# A nanobody at the surface of an excisionase

The starting design was a nanobody (VHH) that sat against an excisionase from Erysipelotrichaceae, touching it with all three CDR loops and part of its framework. All structures and binding effects described here were computed, and only experiments could confirm them.

Target sequence: MNTYYQDSLMEQKGGKKGTAKDLSHQIDYLIAALKGDDFVPLWQKSNLTLEEAAIYSGIGRNKLRMISDDENCKFVLWVGSKRLIKRKQFDEYIAKQYSI

Starting nanobody: QVQLVQSGGGLVQAGGSLRLSCAASVRGSYPSDMGWYRQAPGKQRELVADIELGGSTYYADSGKGRFTISRDNAKNTVYLQMNRLKPEDTAVYYCHALVVTLEVEDAWGQGTQVTVSS

Here is the predicted structure of the unmutated complex.
Amino acid sequence: MNTYYQDSLMEQKGGKKGTAKDLSHQIDYLIAALKGDDFVPLWQKSNLTLEEAAIYSGIGRNKLRMISDDENCKFVLWVGSKRLIKRKQFDEYIAKQYSI
Amino acid sequence: QVQLVQSGGGLVQAGGSLRLSCAASVRGSYPSDMGWYRQAPGKQRELVADIELGGSTYYADSGKGRFTISRDNAKNTVYLQMNRLKPEDTAVYYCHALVVTLEVEDAWGQGTQVTVSS
Repeated sequence: MNTYYQDSLMEQKGGKKGTAKDLSHQIDYLIAALKGDDFVPLWQKSNLTLEEAAIYSGIGRNKLRMISDDENCKFVLWVGSKRLIKRKQFDEYIAKQYSI
Repeated sequence: QVQLVQSGGGLVQAGGSLRLSCAASVRGSYPSDMGWYRQAPGKQRELVADIELGGSTYYADSGKGRFTISRDNAKNTVYLQMNRLKPEDTAVYYCHALVVTLEVEDAWGQGTQVTVSS
């Protein structure tokens, strides 16, 4: 948990580099996802991985980790140690926020 | 259904290296997340390393700097390169895959013993 938080702070310092790395990962995600026979658009999925939620929302993965680490978070679903973002609950949460 | 077949592992002297492999057999979509966990006798299973479909990685502190996770999406295969192994790395290592489509599915590999002798 704390490791993800500190990684987020380091990415803030490397803004331009982090932006190029984020785009590369998003492109790689899209290439791999579109090769699957049963590709599902993100807005149709009930549950999103952290990577997918970042693409879907435009909010960085480290920020999403920080928000979803709150023990009262209503939009996180844990599958073992892997977090998923419940899309509908996430949309409701974001709609109520002025800032994050 | 997702089926995971692991290979690699075995006995190695401290300071040595091993490479674990795990091939996923899925119909349709590629696994969203793949990773490695380990379980030593009498301990809970713990995350070792994780890699997302787009290539982003995470490492637990126990192996950080010594272990490298990578994936080949064309082969649906994840690898764990373990260097400078220590006796405390002795455990059964499990591959895990998560497939997120309209439904959430996950699967575990059969496990492979890694034993590091002093």

Residues are numbered sequentially along each chain, not by an antibody scheme. CDR1 lay beside target A32, K35 and D38, while CDR2 rested on the helical surface carrying target H25, Y29, A32, A33, E51 and R61. CDR3 reached across target V40, K45, N47 and L84. Binder Y37, D50, H96 and L98 gathered around target K82.

Each trial made two replacements in the working design, the best design so far, and was compared with it. Replacements always refer to the binder.

## The target's helices and the surface under CDR3

Trial 1 was S29T+G54N. Binder S29 had hydrogen-bonded to target D38, and the backbone of G54 to target H25 and E51. Predicted binding by the variant trailed that of the working design, and it was dropped. No reliable pose emerged. Glycine allows close approaches and backbone angles that are difficult for other residues, so asparagine may have crowded this turn, though S29T could also have been responsible.

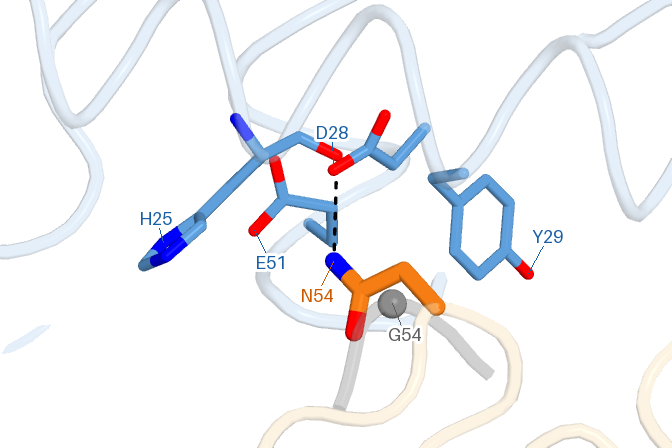
G54N near target H25, D28, Y29 and E51, with close-ups showing old side chains in gray, new ones in orange and target residues in blue. In every panel, a dashed line is a polar contact in that particular model; the description keeps to bonds found in a majority of the models.

Trial 2 was L53P+S56A. Binder L53 had rested against target Y29, A32 and A33, and S56 had hydrogen-bonded to target R61. Modelled with the target, the variant seemed a far weaker binder and was discarded. Its placement was uncertain. Proline restricts the backbone and lacks leucine's reach, while alanine has no hydroxyl, so either could have loosened CDR2.

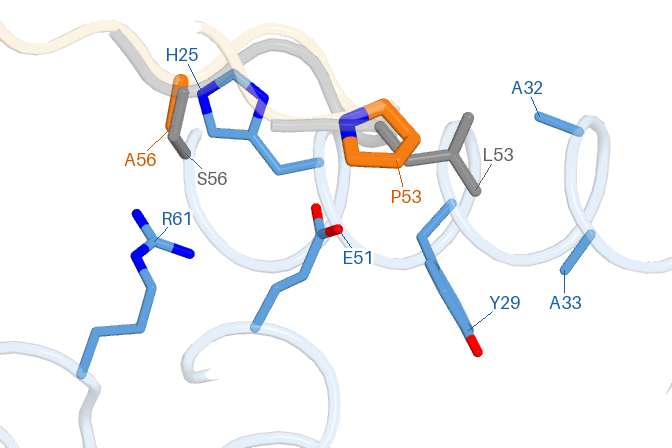
L53P+S56A laid onto the earlier design's pose, with target H25, Y29, A32, A33, E51 and R61.

Trial 3 was Y58W+V100L. Binder Y58 had made no consistent contact, whereas V100 had touched target K45, N47, T49 and L84, with a backbone hydrogen bond to K45. With both in place, the binder was predicted to outbind the working design, and the pair was carried forward.

W58 also lacked a steady partner. L100 kept the backbone bond and settled against target L48 and L84. Elsewhere, binder S32 gained hydrogen bonds to target K45 and E52, while bonds from binder Y37 to target S81 and from binder S56 to target R61 disappeared. Leucine's longer reach into a nonpolar patch was a plausible explanation, but neither replacement was tested alone.

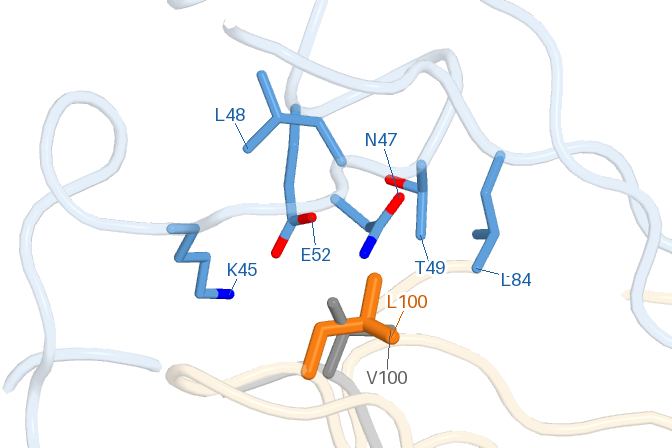
V100L among target K45, N47, L48, T49, E52 and L84.

Trial 4 was L53I+D106F. Binder L53 had covered target Y29, A32 and A33, and D106 had only grazed target V79. Once these were applied, binding was expected to weaken sharply, so neither was kept. The complex could not be modelled with confidence. Isoleucine branches closer to the backbone than leucine and may have fitted the helix poorly, or phenylalanine may have disturbed CDR3.

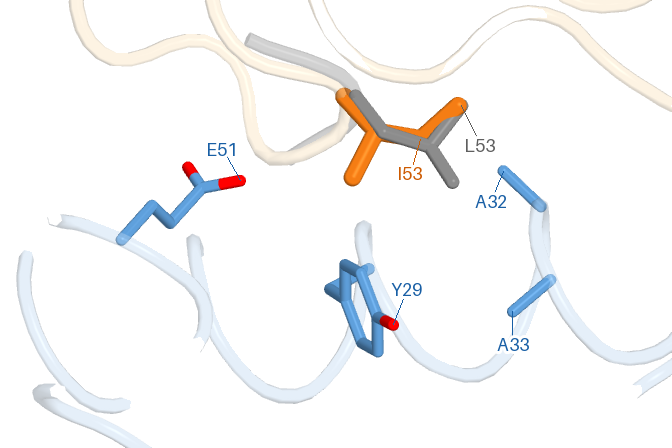
L53I laid onto the earlier design's pose, with target Y29, A32, A33 and E51.

Trial 5 was G55R+D106E. The backbone of binder G55 had hydrogen-bonded to target E51, and D106 had lain at the edge of target V79. In the model, this binder gripped the target better, and it became the working design. R55 retained the backbone bond and added a salt bridge to target D28, while E106 remained peripheral. The new charge pair probably helped, although its effect was not separated from that of D106E.

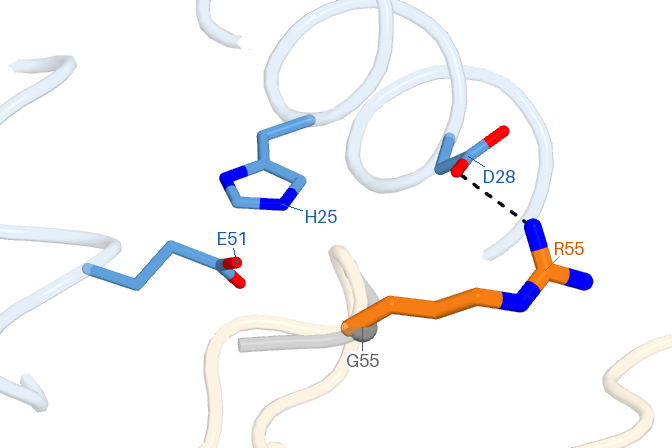
G55R beside target H25, D28 and E51.

Trial 6 was Y30M+V104W. Binder Y30 had leaned on target A32, and V104 on target N47 and L84. Computed binding fell far behind that of the working design, which stayed as it was. There was no dependable pose to inspect. Tryptophan may have been too large for valine's space, and methionine gave up a flat ring that could lie against the helix.

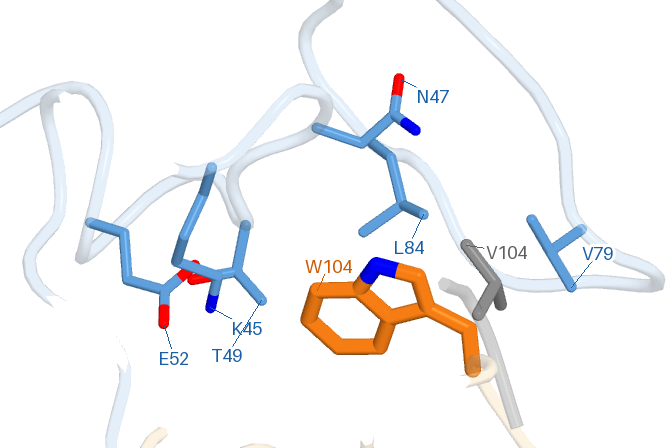
V104W with target K45, N47, T49, E52, V79 and L84.

## Around target K82 and K45

Trial 7 was D33A+G35T. Binder D33 had lain against target K82 and formed a salt bridge with it, while G35 had just reached the same lysine. The modelled variant seemed a weaker binder and was set aside. A33 and T35 made only glancing contacts. Binder Y37 and L47 stopped packing against the lysine, and Y37 lost a hydrogen bond to the backbone of target S81. Removing a negative charge may have loosened this whole cluster, with threonine's added bulk another possible cause.

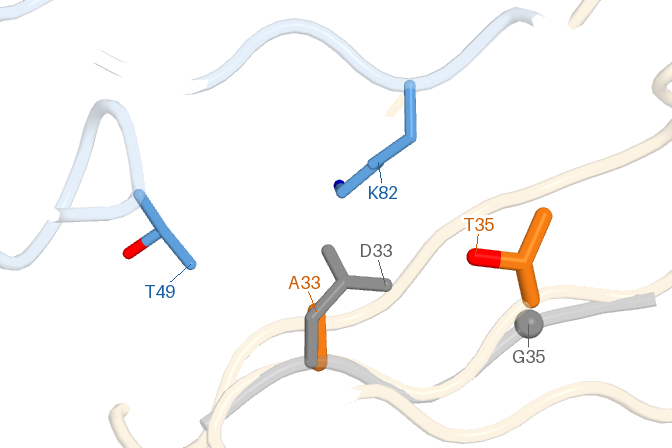
D33A+G35T beside target T49 and K82.

Trial 8 was S56N+H96Y. Binder S56 had hydrogen-bonded to target H25 and E51 and touched R61. Binder H96 had held target K82 through packing and both backbone and side-chain hydrogen bonds. With these replacements, the binder was predicted to underperform the working design by a wide margin, and it was dropped.

N56 kept target H25 and R61 but lost E51, and Y96 touched target K82 without either hydrogen bond. Binder S32 also lost its bonds, although L102 gained contact with target V40. The larger side chains apparently stayed near their partners without reproducing the geometry that hydrogen bonds require.

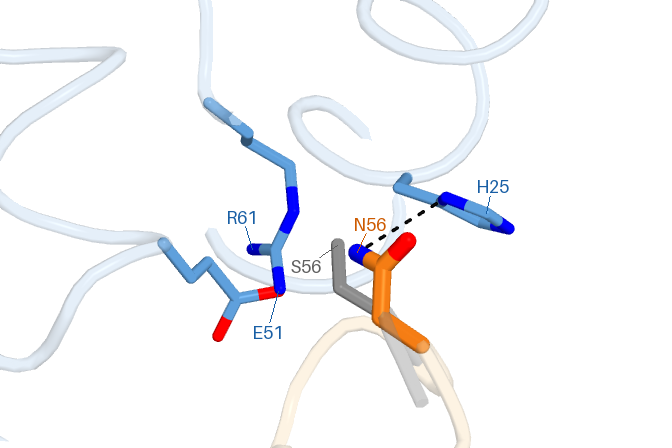
S56N beside target H25, E51 and R61.

Trial 9 was S32A+D33Y. Binder S32 had hydrogen-bonded to target K45 and E52, and D33 had paired with target K82. When both were applied, binding was expected to weaken greatly, and the working design stood. No trustworthy pose was found. The loss of a hydroxyl and a carboxylate plausibly cost CDR1 its hold on both lysines.

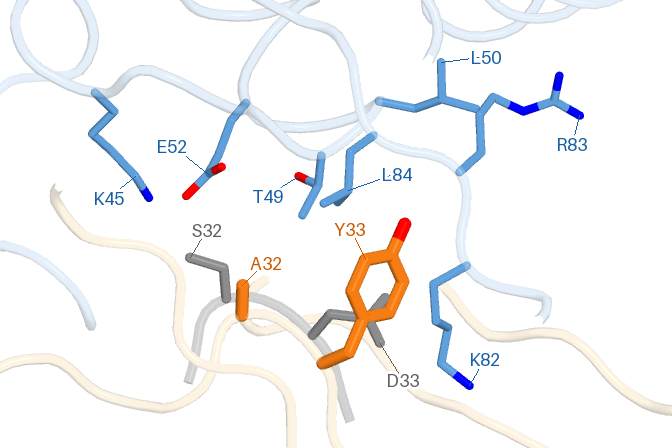
S32A+D33Y with target K45, T49, L50, E52, K82, R83 and L84.

Trial 10 was D50L+H96E. Binder D50 had formed another salt bridge with target K82, the lysine to which H96 hydrogen-bonded. The predicted grip was far worse, so the pair was discarded. The binder's position was unresolved. An acid at 96 might have been thought to make up for the one removed at 50, but the result suggested that the arrangement around the lysine mattered beyond net charge.

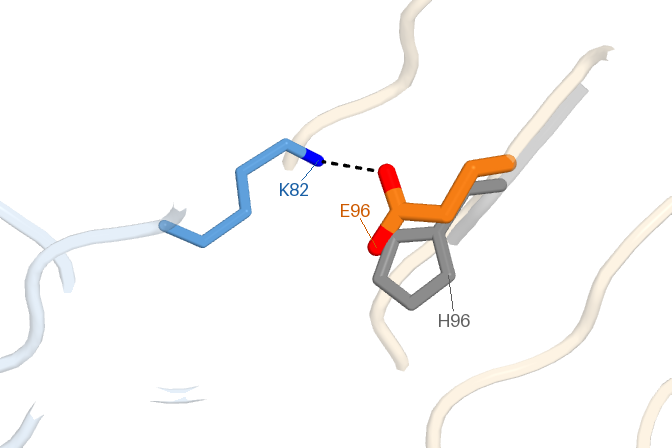
H96E beside target K82.

Trial 11 was S32T+G35Y. Binder S32 had bridged target K45 and E52, and G35 had brushed target K82. Predicted binding lagged far behind that of the working design, and neither replacement was retained. The model settled on no clear pose. Threonine kept a hydroxyl, but its extra methyl group, or the much larger ring at 35, may have found too little room.

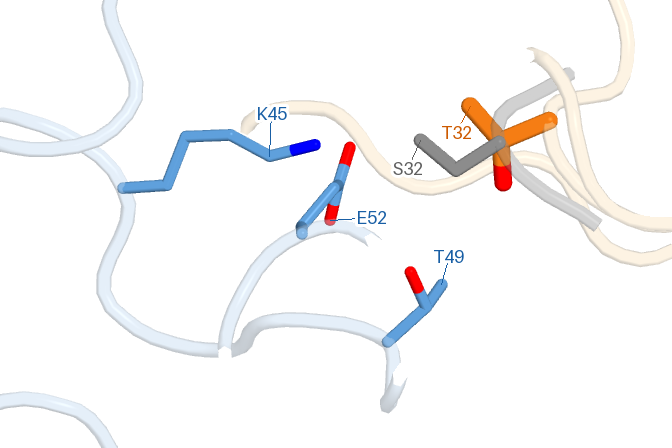
S32T beside target K45, T49 and E52.

## CDR1 and its neighbouring loops

Trial 12 was G28R+T101D. Binder G28 had skimmed target D37 and D38, and T101 had rested on target V40. Modelled in the complex, the variant seemed about equal as a binder, and the working design was unchanged.

R28 formed a salt bridge with target D38 and backbone hydrogen bonds with target D37 and D38. However, D101 made only faint contacts, and binder L98 lost its packing against target V79. Gains and losses may have cancelled, or the new bridge may have been worth little, as is common where water competes for the charges.

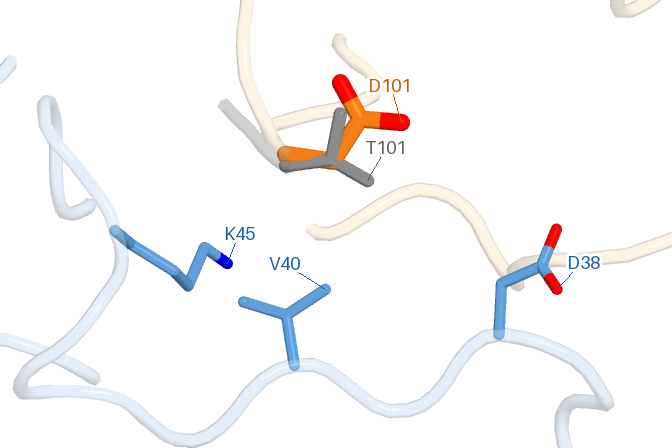
T101D near target D38, V40 and K45.

Trial 13 was S32D+V104I. Binder S32 had hydrogen-bonded to target K45 and E52, and V104 had sat against target N47 and L84. With this pair in place, the binder was predicted to outbind the working design and took its place.

D32 formed a salt bridge with target K45, despite lying against the like-charged target E52. I104 kept valine's partners, and binder L98 again lost its packing against target V79. The charge pair may have outweighed the repulsion, isoleucine may have filled its space better, or both.

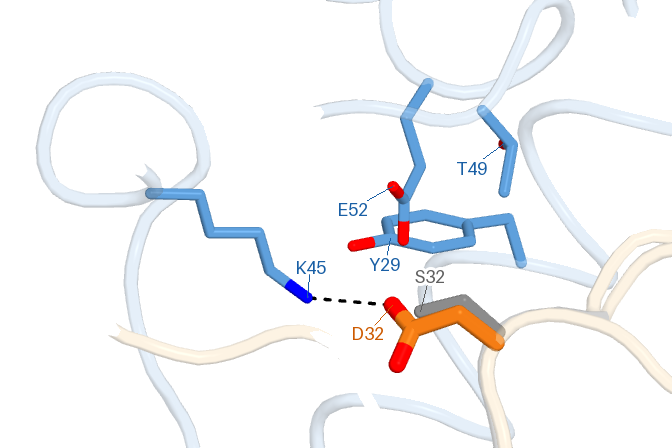
S32D with target Y29, K45, T49 and E52.

Trial 14 was E52D+L100Y. Binder E52 had formed a salt bridge with target R61 and hydrogen bonds to target T49 and the E51 backbone. Binder L100 had packed against target L48 and L84, with a backbone bond to target K45. Binding was expected to weaken severely, and the variant was dropped. It could not be placed reliably. Aspartate, one carbon shorter, may have fallen short of glutamate's partners, and tyrosine may have overfilled leucine's site.

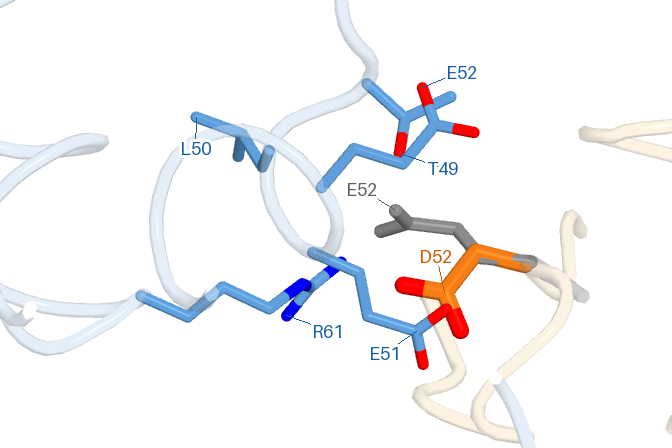
E52D laid onto the earlier design's pose, with target T49, L50, E51, E52 and R61.

Trial 15 was G35Y+L53V. Binder G35 had scarcely reached target K82, and L53 had lain across target Y29, A32 and A33. By prediction, this binder gripped the target far worse, and it was not kept. Its pose was again uncertain. Both variants containing G35Y fared poorly, as did all three replacing L53, so crowding at 35 and poorer coverage at 53 were both credible causes.

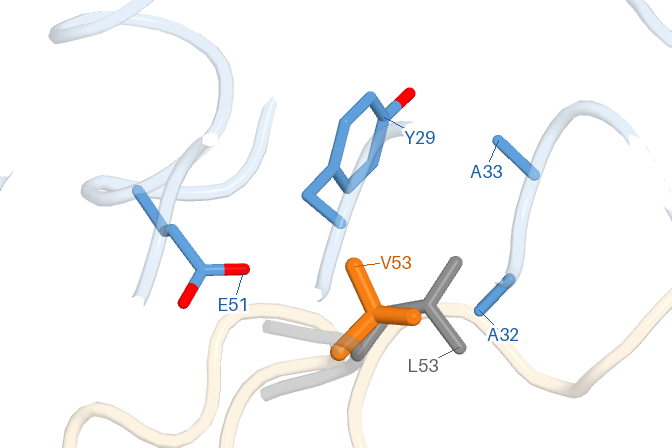
L53V laid onto the earlier design's pose, with target Y29, A32, A33 and E51.

Trial 16 was Y30H+D32G. Binder Y30 had rested on target A32 and K35, and D32 had paired with target K45. The modelled variant seemed a much weaker binder and was discarded. H30 only grazed target A32 and G36, and G32 had no lasting contact. Binder S29 and Y37 also lost hydrogen bonds to the target's backbone. Weakening two CDR1 contacts together probably unsettled other parts of the interface.

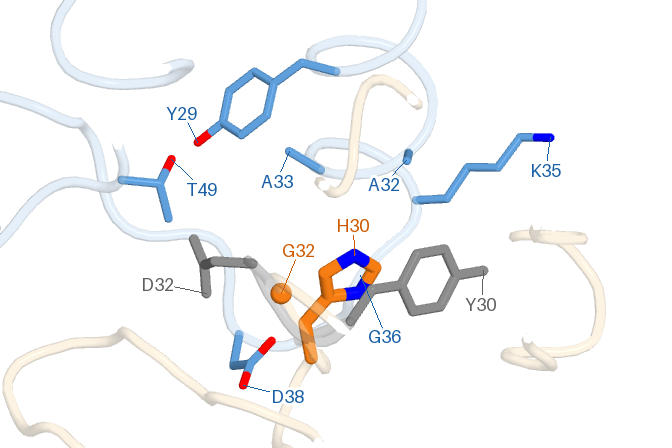
Y30H+D32G with target Y29, A32, A33, K35, G36, D38 and T49.

Trial 17 was G28D+D33Q. Binder G28 had shared a backbone hydrogen bond with target D37, and D33 had formed its salt bridge with target K82. With both in place, the binder was predicted to fall far short of the working design, which was retained.

D28 made only slight contact with target D38, and Q33 touched target K82 without a salt bridge. Binder D50 lost its own bridge to that lysine, and binder T101 and L102 lost backbone bonds to target S46. Neutralizing position 33 and placing an acid beside an acidic target loop could both have contributed.

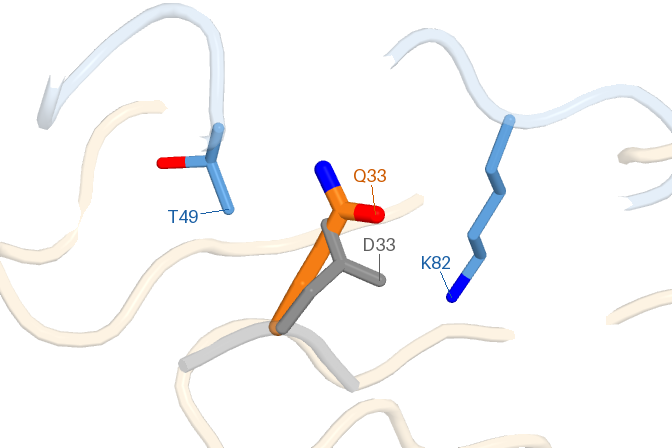
D33Q beside target T49 and K82.

## The whole interface

The best design overall came from trial 13. It carried S32D+G55R+Y58W+V100L+V104I+D106E and was predicted to bind far better than the starting nanobody.

Final sequence: QVQLVQSGGGLVQAGGSLRLSCAASVRGSYPDDMGWYRQAPGKQRELVADIELGRSTWYADSGKGRFTISRDNAKNTVYLQMNRLKPEDTAVYYCHALVLTLEIEEAWGQGTQVTVSS

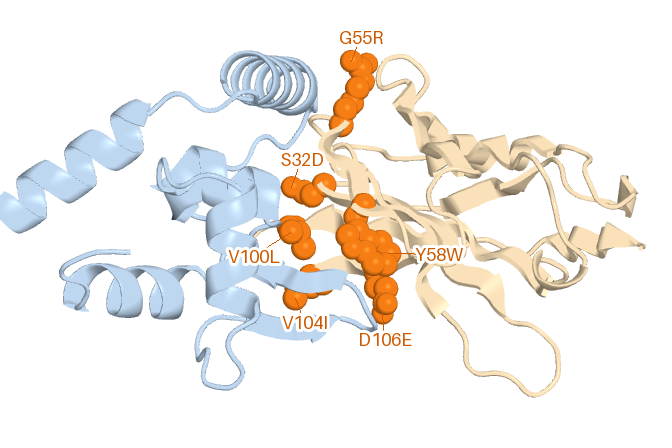
The final complex, with the target in pale blue, the binder in pale orange and side chains that differ from the start as orange spheres.

The predictions favored a binder that met the target's charges with well-placed partners. Binder D33 and D50 paired with target K82, supported by hydrogen bonds from binder H96 and packing from Y37, L47 and L98. An aspartate at binder position 32 met target K45, a glutamate at 52 reached target R61, and an arginine at 55 met target D28. The small binder residues G54 and S56 supplied hydrogen bonds to target E51.

At the packing sites, the predictions favored binder Y30 and L53 against the helix around target A32, and medium-sized aliphatic side chains, binder L100 and I104, beside target L84. Binder W58 and E106 were carried along without contacts that explained any benefit.

The models argued against removing acids near target K82, putting aromatic bulk at binder positions 35, 100 or 104, and assuming that conservative replacements such as E52D or L53I were harmless. Because every replacement came in a pair, each of these preferences remained an inference about the charge, length and shape that suited its site.